Mutations in an antibody Fv directed at a MoaD/ThiS family protein

A phenylalanine, presented on a loop, is the most distinctive residue of the site considered here. It belongs to a MoaD/ThiS family protein from Planctomycetota, and the sequence shown may be one domain of that protein. The binder is an antibody Fv of 241 residues, numbered sequentially along each chain. All structures and binding outcomes below are computed predictions, and none is measured.

Target: MVFRVLIFGSLAHELSCASIAVDVPDNASVRDVNEALAASHPHKATFFRGARLAVNHSFRSADALLRAGDEIALVELVGGG

Starting design: VH: QVQLVQSGAEVKKPGSSVKVSCKASGGTFSRLGISWVRQAPGQGLEWMGWILSTYGVVNYAQKFQGRVIITADESSNTAYMELNSLKSEDTAVYYCAKSMDLDKYASPDSPYYGMDIWGQGTMVTVSS VL: DIVLTQTPLSLPVSLGDQASISCRSSQSLVNLDGDNLLHWYLQKPGQSPKLLIYKASNRFSGVPDRFSGSGSGTDFTLKISRVEAEDLGVYFCSQNLHYPMFTFGAGTKLELK

In silico complex, binder last:
């Protein structure tokens, strides 16, 4: 399965793109997407492994299973501090 | 067919604020990225910021950080741009424009590579 | 910020002339996918800007084929093969390499001699 992971904010600015394509196995979990992002961008591997991903507008556990056509986004939390 | 319709012209005094609306029709509002761009009379274009309400994403150009607030009301399919502490230099036409479409972002011809739909513009005049 | 410099700022023409407008970027506009994130707009008097060319060379839907874009990296050109009266107005180049932020050139006014 291929997903184009939406990215925003400083990450999109730094990488000069609005999304990152990742290829994951059928029946992949959210964690598999984090690992695919880290593998394709080794200079930011720690960031991608720790990133929280939204699946169809909701945060899901790392063990949640993905379906073809799911919309995946990496949304940096905007905190006060 | 997405359409963007903006609120009418405004005349403001220095030090006041203005809030311009941008109502979307013909699409799913929450899935549109709406940018705000201004143009002083006889001048070029300046990007001010944008909102993508599905993910709660708002970003501002550094020049306007601290003076501009961009919000959305999904129940009315309307984005808003509020500019505070107005000065005469803020006299401009303010445009909203579609700069992202979540239903098409993965396509080779994704519209977020350019602003393809623009509102009609809102003239804001700041004078004493 | 990425600065776009347009030349000329004013371009007087006769109808039927070929017109050429240059846009130079302070940085390469090539993204990780190899696309040149440089776009062209036309603004007619009293109207909103309209997208003409996206990603350097792709005509937007409904744009006549007398418009063409070319270039890569830092140097880009918009050409109009035969200027018509409806082509008069101000042309802007724009870039969004660091999405979602856009910057714009100062504009080129295409006007009758």
């Amino acid at each position: 399965m291929v997903f184009r992971v939406l990215i925003f904010g400083s990450l999109a600015h730094e990488l000069s793109c609005a999304s990152i394509a990742v290829d994951v196995p059928d029946n992949a979990s959210v964690r598999d997407v984090n690992e695919a992002l880290a593998a394709s961008h080794p200079h930011k591997a720690t960031f991608f492994r720790g990133a929280r991903l939204a699946v169809n507008h909701s945060f899901r556990s790392a063990d949640a299973l993905l379906r073809a056509g799911d919309e995946i986004a990496l949304v940096e939390l905007v905190g006060g501090g | 067919q997405v359409q963007l319709v903006q609120s009418g012209a405004e005349v403001k005094k220095p030090g006041s604020s203005v809030k311009v609306s941008c109502k979307a029709s013909g699409g799913t509002f929450s899935r549109l990225g709406i940018s705000w761009v201004r143009q002083a009379p006889g001048q070029g274009l300046e990007w001010m910021g944008w909102i993508l309400s599905t993910y709660g994403v708002v970003n501002y150009a550094q020049k306007f950080q601290g003076r501009v607030i961009i919000t959305a009301d999904e129940s009315s399919n309307t984005a808003y741009m509020e500019l505070n502490s107005l000065k005469s230099e803020d006299t401009a036409v303010y445009y909203c424009a579609k700069s992202m479409d979540l239903d098409k972002y993965a396509s080779p011809d994704s519209p977020y590579y350019g602003m393809d739909i623009w509102g009609q513009g809102t003239m804001v005049t700041v004078s004493s | 910020d990425i600065v776009l410099t347009q030349t000329p700022l004013s371009l007087p023409v006769s109808l039927g002339d070929q017109a050429s407008i240059s846009c130079r970027s302070s940085q390469s506009l090539v993204n990780l996918d190899g696309d040149n994130l440089l776009h062209w707009y036309l603004q007619k008097p009293g109207q909103s800007p309209k997208l003409l060319i996206y990603k350097a060379s792709n005509r937007f839907s409904g744009v006549p084929d007398r418009f063409s874009g070319s270039g890569s990296g830092t140097d880009f050109t918009l050409k109009i093969s035969r200027v018509e009266a409806e082509d008069l107005g101000v042309y802007f180049c724009s870039q969004n390499l660091h999405y979602p932020m856009f910057t714009f050139g100062a504009g080129t006014k295409l006007e009758l001699k």

In the starting model, the heavy chain meets the target around Phe8, His57 and Glu71, while the light chain reaches Arg4, His13, Ser16 and Ala18. Each round mutates the best design so far and is compared with it.

1. The first round combines heavy-chain T54I and Y55V in CDR-H2. Thr54 rests against target His57, while Tyr55 contacts target Phe8, Ala54, His57, Ala73 and Val75 and hydrogen bonds to Glu71. Predicted affinity is much lower, and no reliable pose emerges. Valine has neither the reach nor the hydroxyl of tyrosine, a plausible cause, although the two mutations cannot be judged separately.

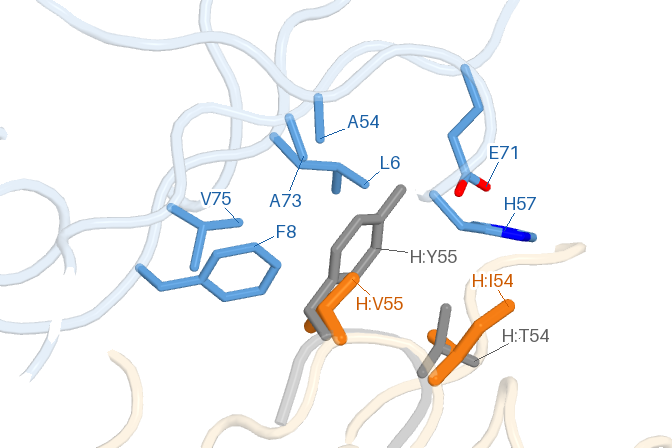
Heavy-chain T54I and Y55V, laid onto the earlier pose near target Phe8, His57 and Glu71, with old side chains gray, new ones orange and target residues blue. Each close-up shows one of several predicted models, with close polar atoms joined by dashes; the text goes by what most predictions agree on, which may be fewer bonds.

2. Heavy-chain Y55D changes the same tyrosine alone, replacing the ring that lies between target Phe8 and His57. The mutation is predicted to impair binding severely, and the binder cannot be placed with confidence. Aspartate probably leaves the nonpolar surface uncovered while bringing a negative charge toward target Glu71.

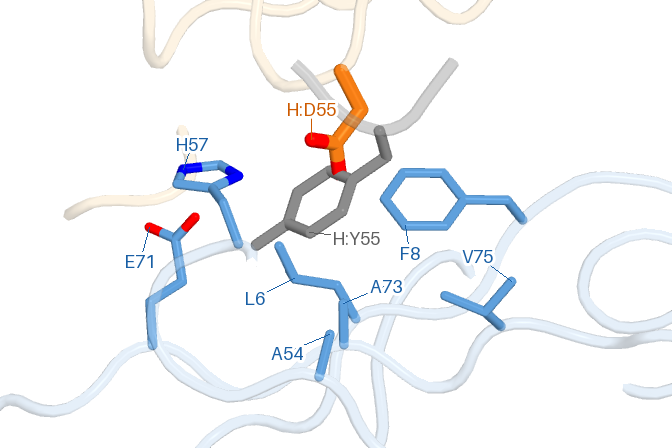
Heavy-chain Y55D with target Phe8, His57, Glu71 and Ala73.

3. Heavy-chain Y105P and A106G alter neighbouring positions in CDR-H3, where Tyr105 touches target Leu6 and Ala106 has no consistent contact. The modelled interaction gets weaker, and its geometry is uncertain. Loss of the ring may be responsible, but proline and glycine could also reshape the loop.

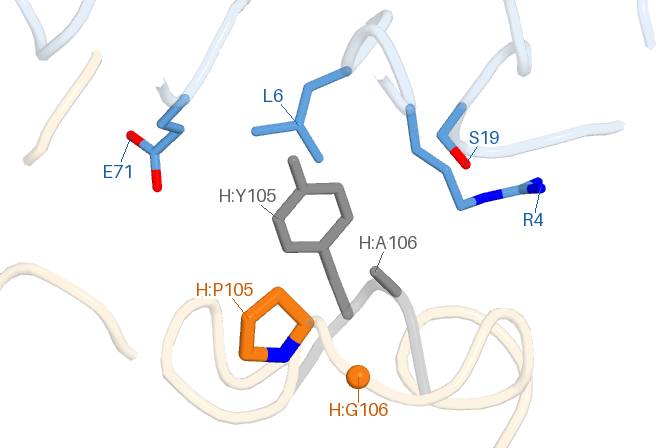
Heavy-chain Y105P and A106G, laid onto the earlier pose beside target Arg4, Leu6 and Ser19.

4. Heavy-chain Y55K puts a long, positive side chain in place of the tyrosine that hydrogen bonds to target Glu71. This is predicted to be highly damaging and yields no dependable pose. Lysine could in principle pair with the glutamate, so the result suggests that complementary charge cannot replace a broad aromatic face.

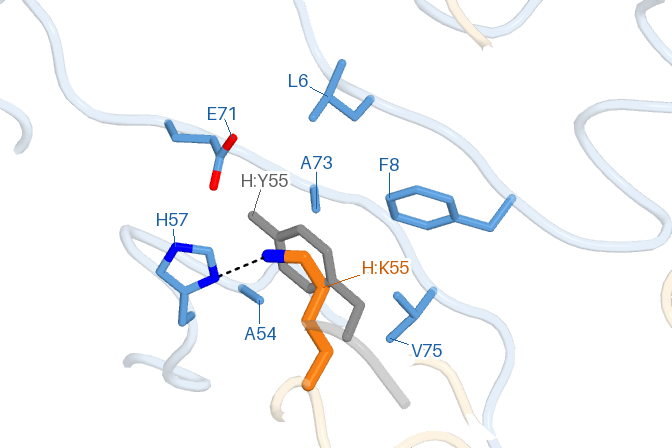
Heavy-chain Y55K with target Phe8, His57, Glu71 and Ala73.

5. Heavy-chain M100V shortens a CDR-H3 methionine that only grazes target Leu6. Predicted affinity is lower, and the model does not settle on a pose. So marginal a contact hardly explains the loss; the methionine may instead support the shape of its own loop.

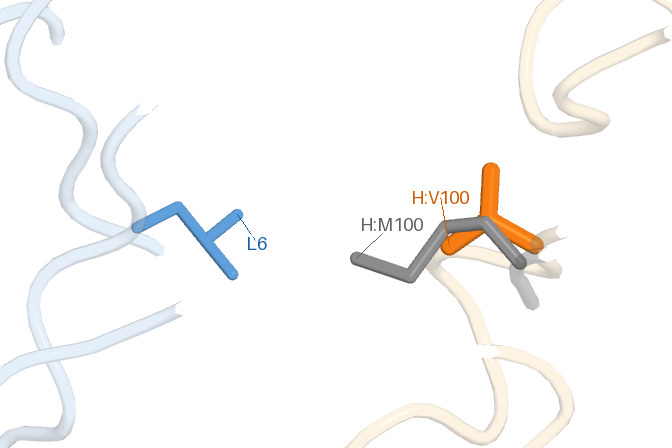
Heavy-chain M100V with target Leu6.

6. Heavy-chain Y55N exchanges the tyrosine against target Phe8, His57 and Glu71 for a small, neutral amide. The modelled interaction gets much weaker, with no trustworthy placement. Asparagine can donate a hydrogen bond but is short. Since acidic, basic and neutral replacements all fare badly, the likely requirement is a large ring with a polar tip.

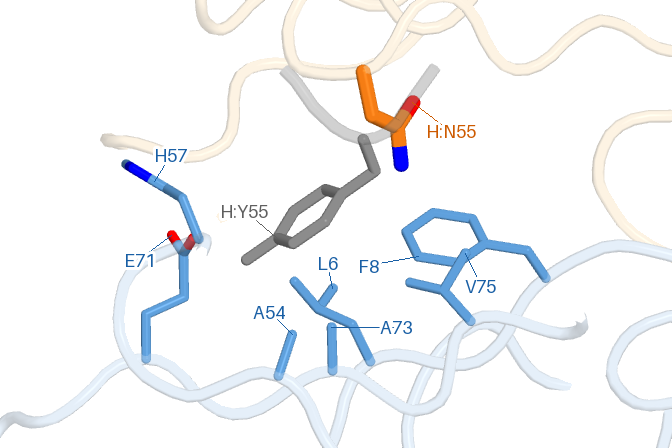
Heavy-chain Y55N, laid onto the earlier pose near target Phe8, His57 and Glu71.

7. This round pairs heavy-chain R31D with light-chain Y99R. Arg31, in CDR-H1, forms a salt bridge with target Glu71 and a hydrogen bond to His57; Tyr99, in CDR-L3, lies against target Ala18. Together they are predicted to impair binding greatly, leaving the pose unresolved. Aspartate would be expected to repel Glu71, and arginine is a poor partner for a methyl group, so either mutation could be responsible.

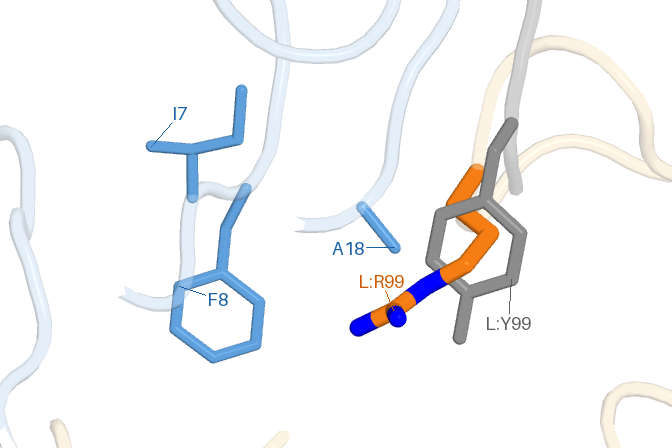
Light-chain Y99R with target Ile7, Phe8 and Ala18.

8. Heavy-chain L52P replaces a CDR-H2 leucine that sits against target Phe8. Predicted affinity falls sharply, and no convincing complex is obtained. Proline offers less nonpolar reach and restricts the backbone, which may disturb the loop that also carries heavy-chain Tyr55.

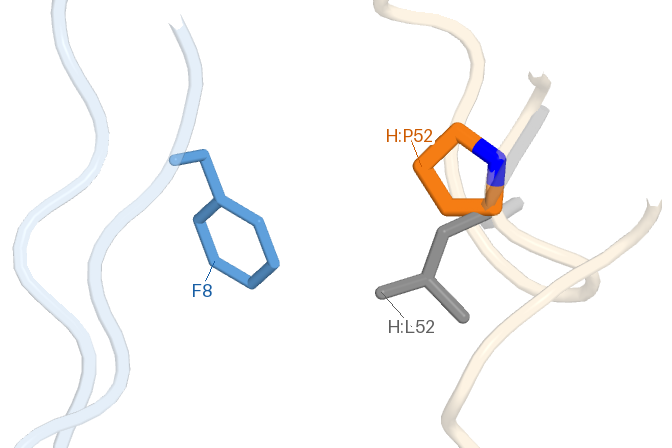
Heavy-chain L52P, laid onto the earlier pose beside target Phe8.

9. Heavy-chain Y105Q changes only the tyrosine that touches target Leu6. The mutation is predicted to be damaging, and its contacts cannot be assigned reliably. A flexible polar amide presumably covers this leucine less well than a ring. The starting design remains the best design so far.

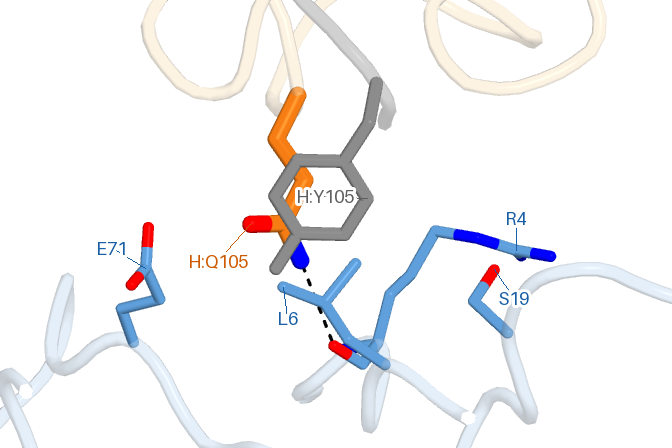
Heavy-chain Y105Q with target Arg4, Leu6 and Ser19.

10. Heavy-chain S110Y is combined with light-chain H98D. Ser110, in CDR-H3, has no persistent target contact, whereas His98, in CDR-L3, lies against target His13 and hydrogen bonds to its backbone. Predicted affinity is higher, and both mutations are carried forward. Tyr110 also makes no steady contact, and Asp98 only brushes His13, but the pose shifts. Light-chain Leu97 gains a backbone hydrogen bond to target Ser16, light-chain Tyr99 reaches target Ala12, and heavy-chain Trp50 leaves target Phe8. The benefit may come from this repositioning, and neither mutation can be credited alone.

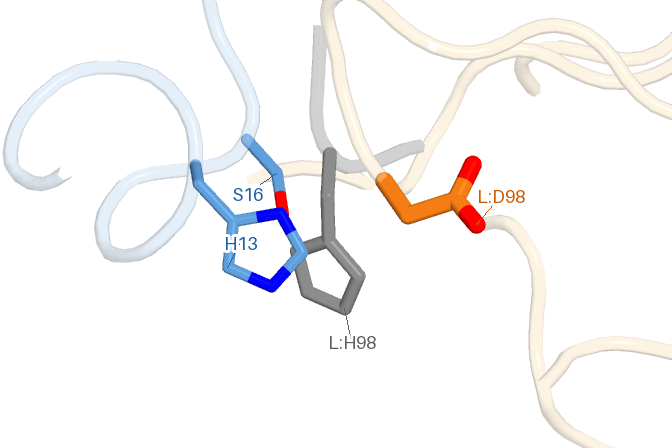
Light-chain H98D with target His13 and Ser16.

11. Heavy-chain Y105L is made in this new background, where Tyr105 contacts target Arg4, Leu6 and Ser19 and hydrogen bonds to the Arg4 backbone. The modelled interaction gets far weaker, and no pose is well supported. Leucine retains nonpolar character but lacks the flat ring and hydroxyl, which suggests that hydrophobicity alone is insufficient along this target strand.

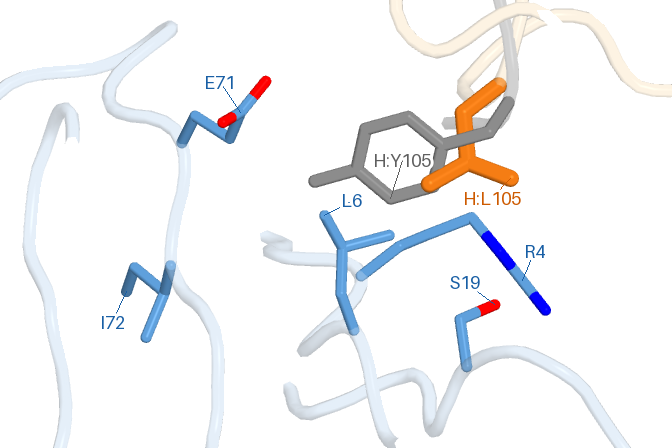
Heavy-chain Y105L with target Arg4, Leu6 and Ser19.

12. Light-chain L97M alters the CDR-L3 residue that rests on target Ser16 and hydrogen bonds to it through its own backbone. This is predicted to improve binding, and it is retained. Met97 keeps both interactions, and light-chain Leu37 now touches Ser16 as well. The unbranched, flexible methionine may let the light chain settle more closely around the serine.

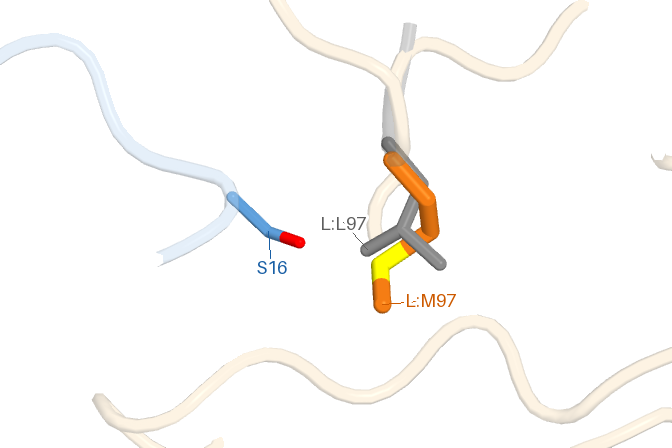
Light-chain L97M with target Ser16.

13. Heavy-chain A106Y enlarges an alanine that by now lies against target Arg4. Predicted affinity is lower. Despite its size, Tyr106 makes only glancing contact with Arg4, and heavy-chain Arg31 loses its hydrogen bond to target His57. The position appears to suit a small side chain, with extra bulk perhaps displacing other parts of the interface.

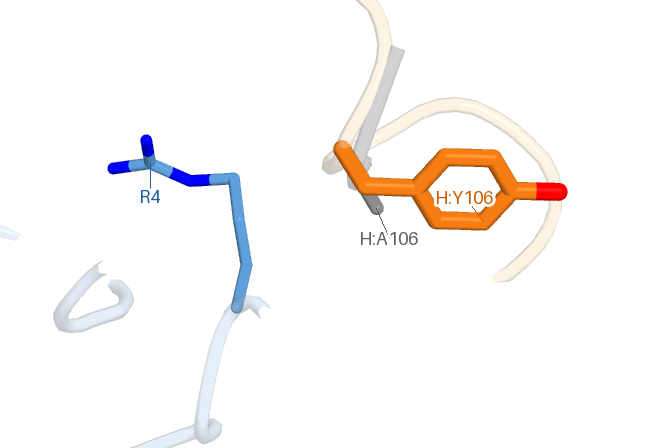
Heavy-chain A106Y with target Arg4.

14. Heavy-chain Y105L is tested again, now with light-chain Met97 present, replacing the tyrosine that spans target Arg4, Leu6 and Ser19. It is predicted to be very damaging. This time a pose is available: Leu105 touches only Leu6, the hydrogen bond to the Arg4 backbone is gone, and heavy-chain Ala106 loses Arg4 too. Tyrosine thus seems to hold this part of CDR-H3 against the strand, consistent with the losses for glutamine and the proline-containing variant.

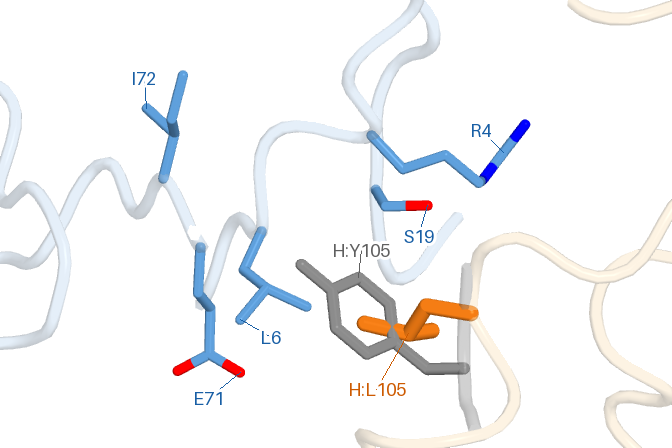
Heavy-chain Y105L in the Met97 background, with target Arg4, Leu6 and Ser19.

15. Heavy-chain Y112V replaces a CDR-H3 tyrosine that contacts target Ala18. The modelled interaction gets much weaker. Val112 makes no lasting contact with the target, and the pose moves. Valine is probably too short to reach Ala18, although the size of the loss suggests that the ring also helps to organise the binding loops.

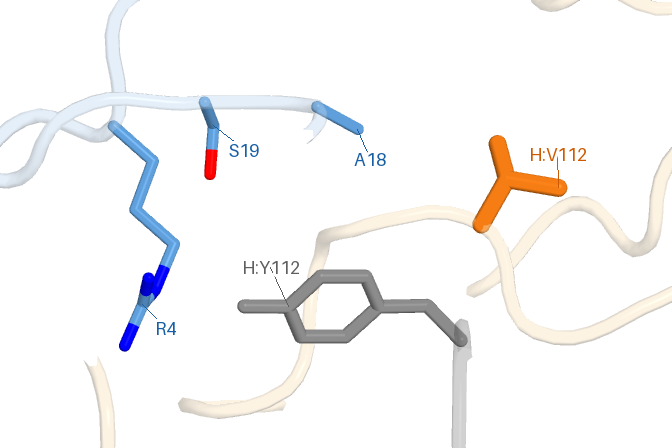
Heavy-chain Y112V with target Arg4, Ala18 and Ser19.

16. Heavy-chain L52P is revisited in the current design, where Leu52 still lies against target Phe8. Predicted affinity is again far lower, without a credible pose. The intervening mutations do not compensate, which supports a continuing need for the leucine side chain, an undistorted CDR-H2 backbone, or both.

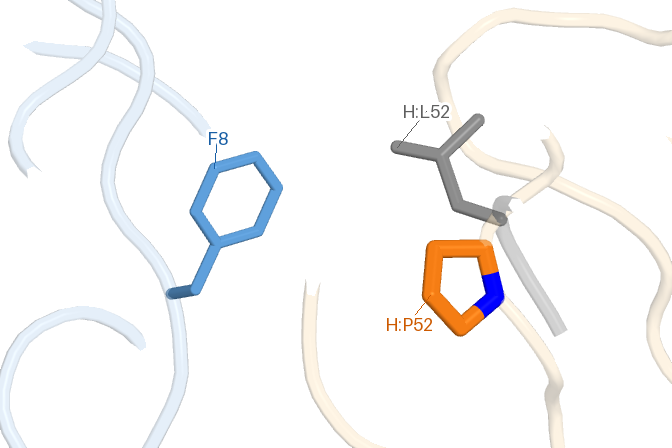
Heavy-chain L52P in the later background, laid onto the earlier pose beside target Phe8.

17. Light-chain L32S puts a small polar residue in CDR-L1, in place of a leucine that touches target Leu15. The mutation is predicted to be advantageous and is kept. Ser32 still contacts Leu15 and now hydrogen bonds to its backbone through both main chain and side chain. Light-chain Asp98 also gains a hydrogen bond to target His13. The smaller residue probably lets the loop approach backbone groups at the end of the target helix, which a leucine side chain cannot satisfy.

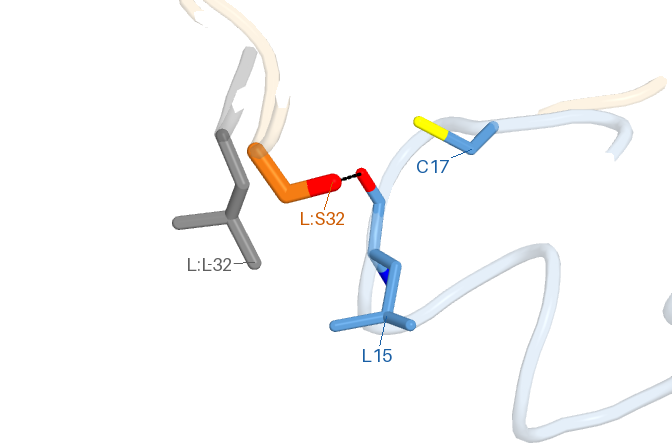
Light-chain L32S with target Leu15 and Cys17.

The best design overall carries heavy-chain S110Y and light-chain L32S, L97M and H98D. Its predicted affinity is much higher than that of the starting design, and its interface is modelled with confidence.

Final design: VH: QVQLVQSGAEVKKPGSSVKVSCKASGGTFSRLGISWVRQAPGQGLEWMGWILSTYGVVNYAQKFQGRVIITADESSNTAYMELNSLKSEDTAVYYCAKSMDLDKYASPDYPYYGMDIWGQGTMVTVSS VL: DIVLTQTPLSLPVSLGDQASISCRSSQSLVNSDGDNLLHWYLQKPGQSPKLLIYKASNRFSGVPDRFSGSGSGTDFTLKISRVEAEDLGVYFCSQNMDYPMFTFGAGTKLELK

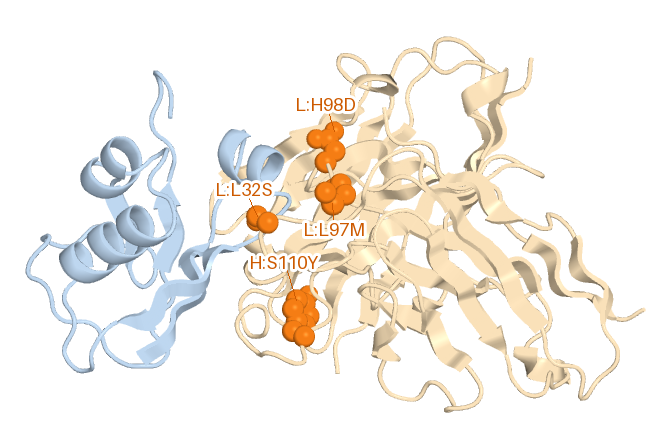
The final complex, with the target pale blue, the binder pale orange and side chains that differ from the start as orange spheres.

On the heavy chain, the predictions favor keeping the starting contacts. Target Phe8, His57 and Glu71 are best served by Tyr55, with its ring for packing and hydroxyl for the glutamate, supported by nonpolar Leu52. The target strand bearing Arg4 and Leu6 favors tyrosine at position 105 and a small neighbour at 106. Met100 and Tyr112 are also preferred to valine, although neither is among the final model's direct contacts. Heavy-chain Arg31 and light-chain Asp33 supply complementary charges for target Glu71 and Arg4, but neither is tested alone.

On the light chain, the predictions favor close packing and hydrogen bonds along the target from Ala12 to Ala18: serine at position 32 for the Leu15 backbone, and methionine at 97 beside Ser16. Asp98 faces target His13, though its predicted benefit is seen only together with heavy-chain Tyr110. They disfavor replacing the heavy-chain contact tyrosines with aliphatic, amide or charged residues, placing proline at heavy-chain position 52, and adding bulk at heavy-chain position 106.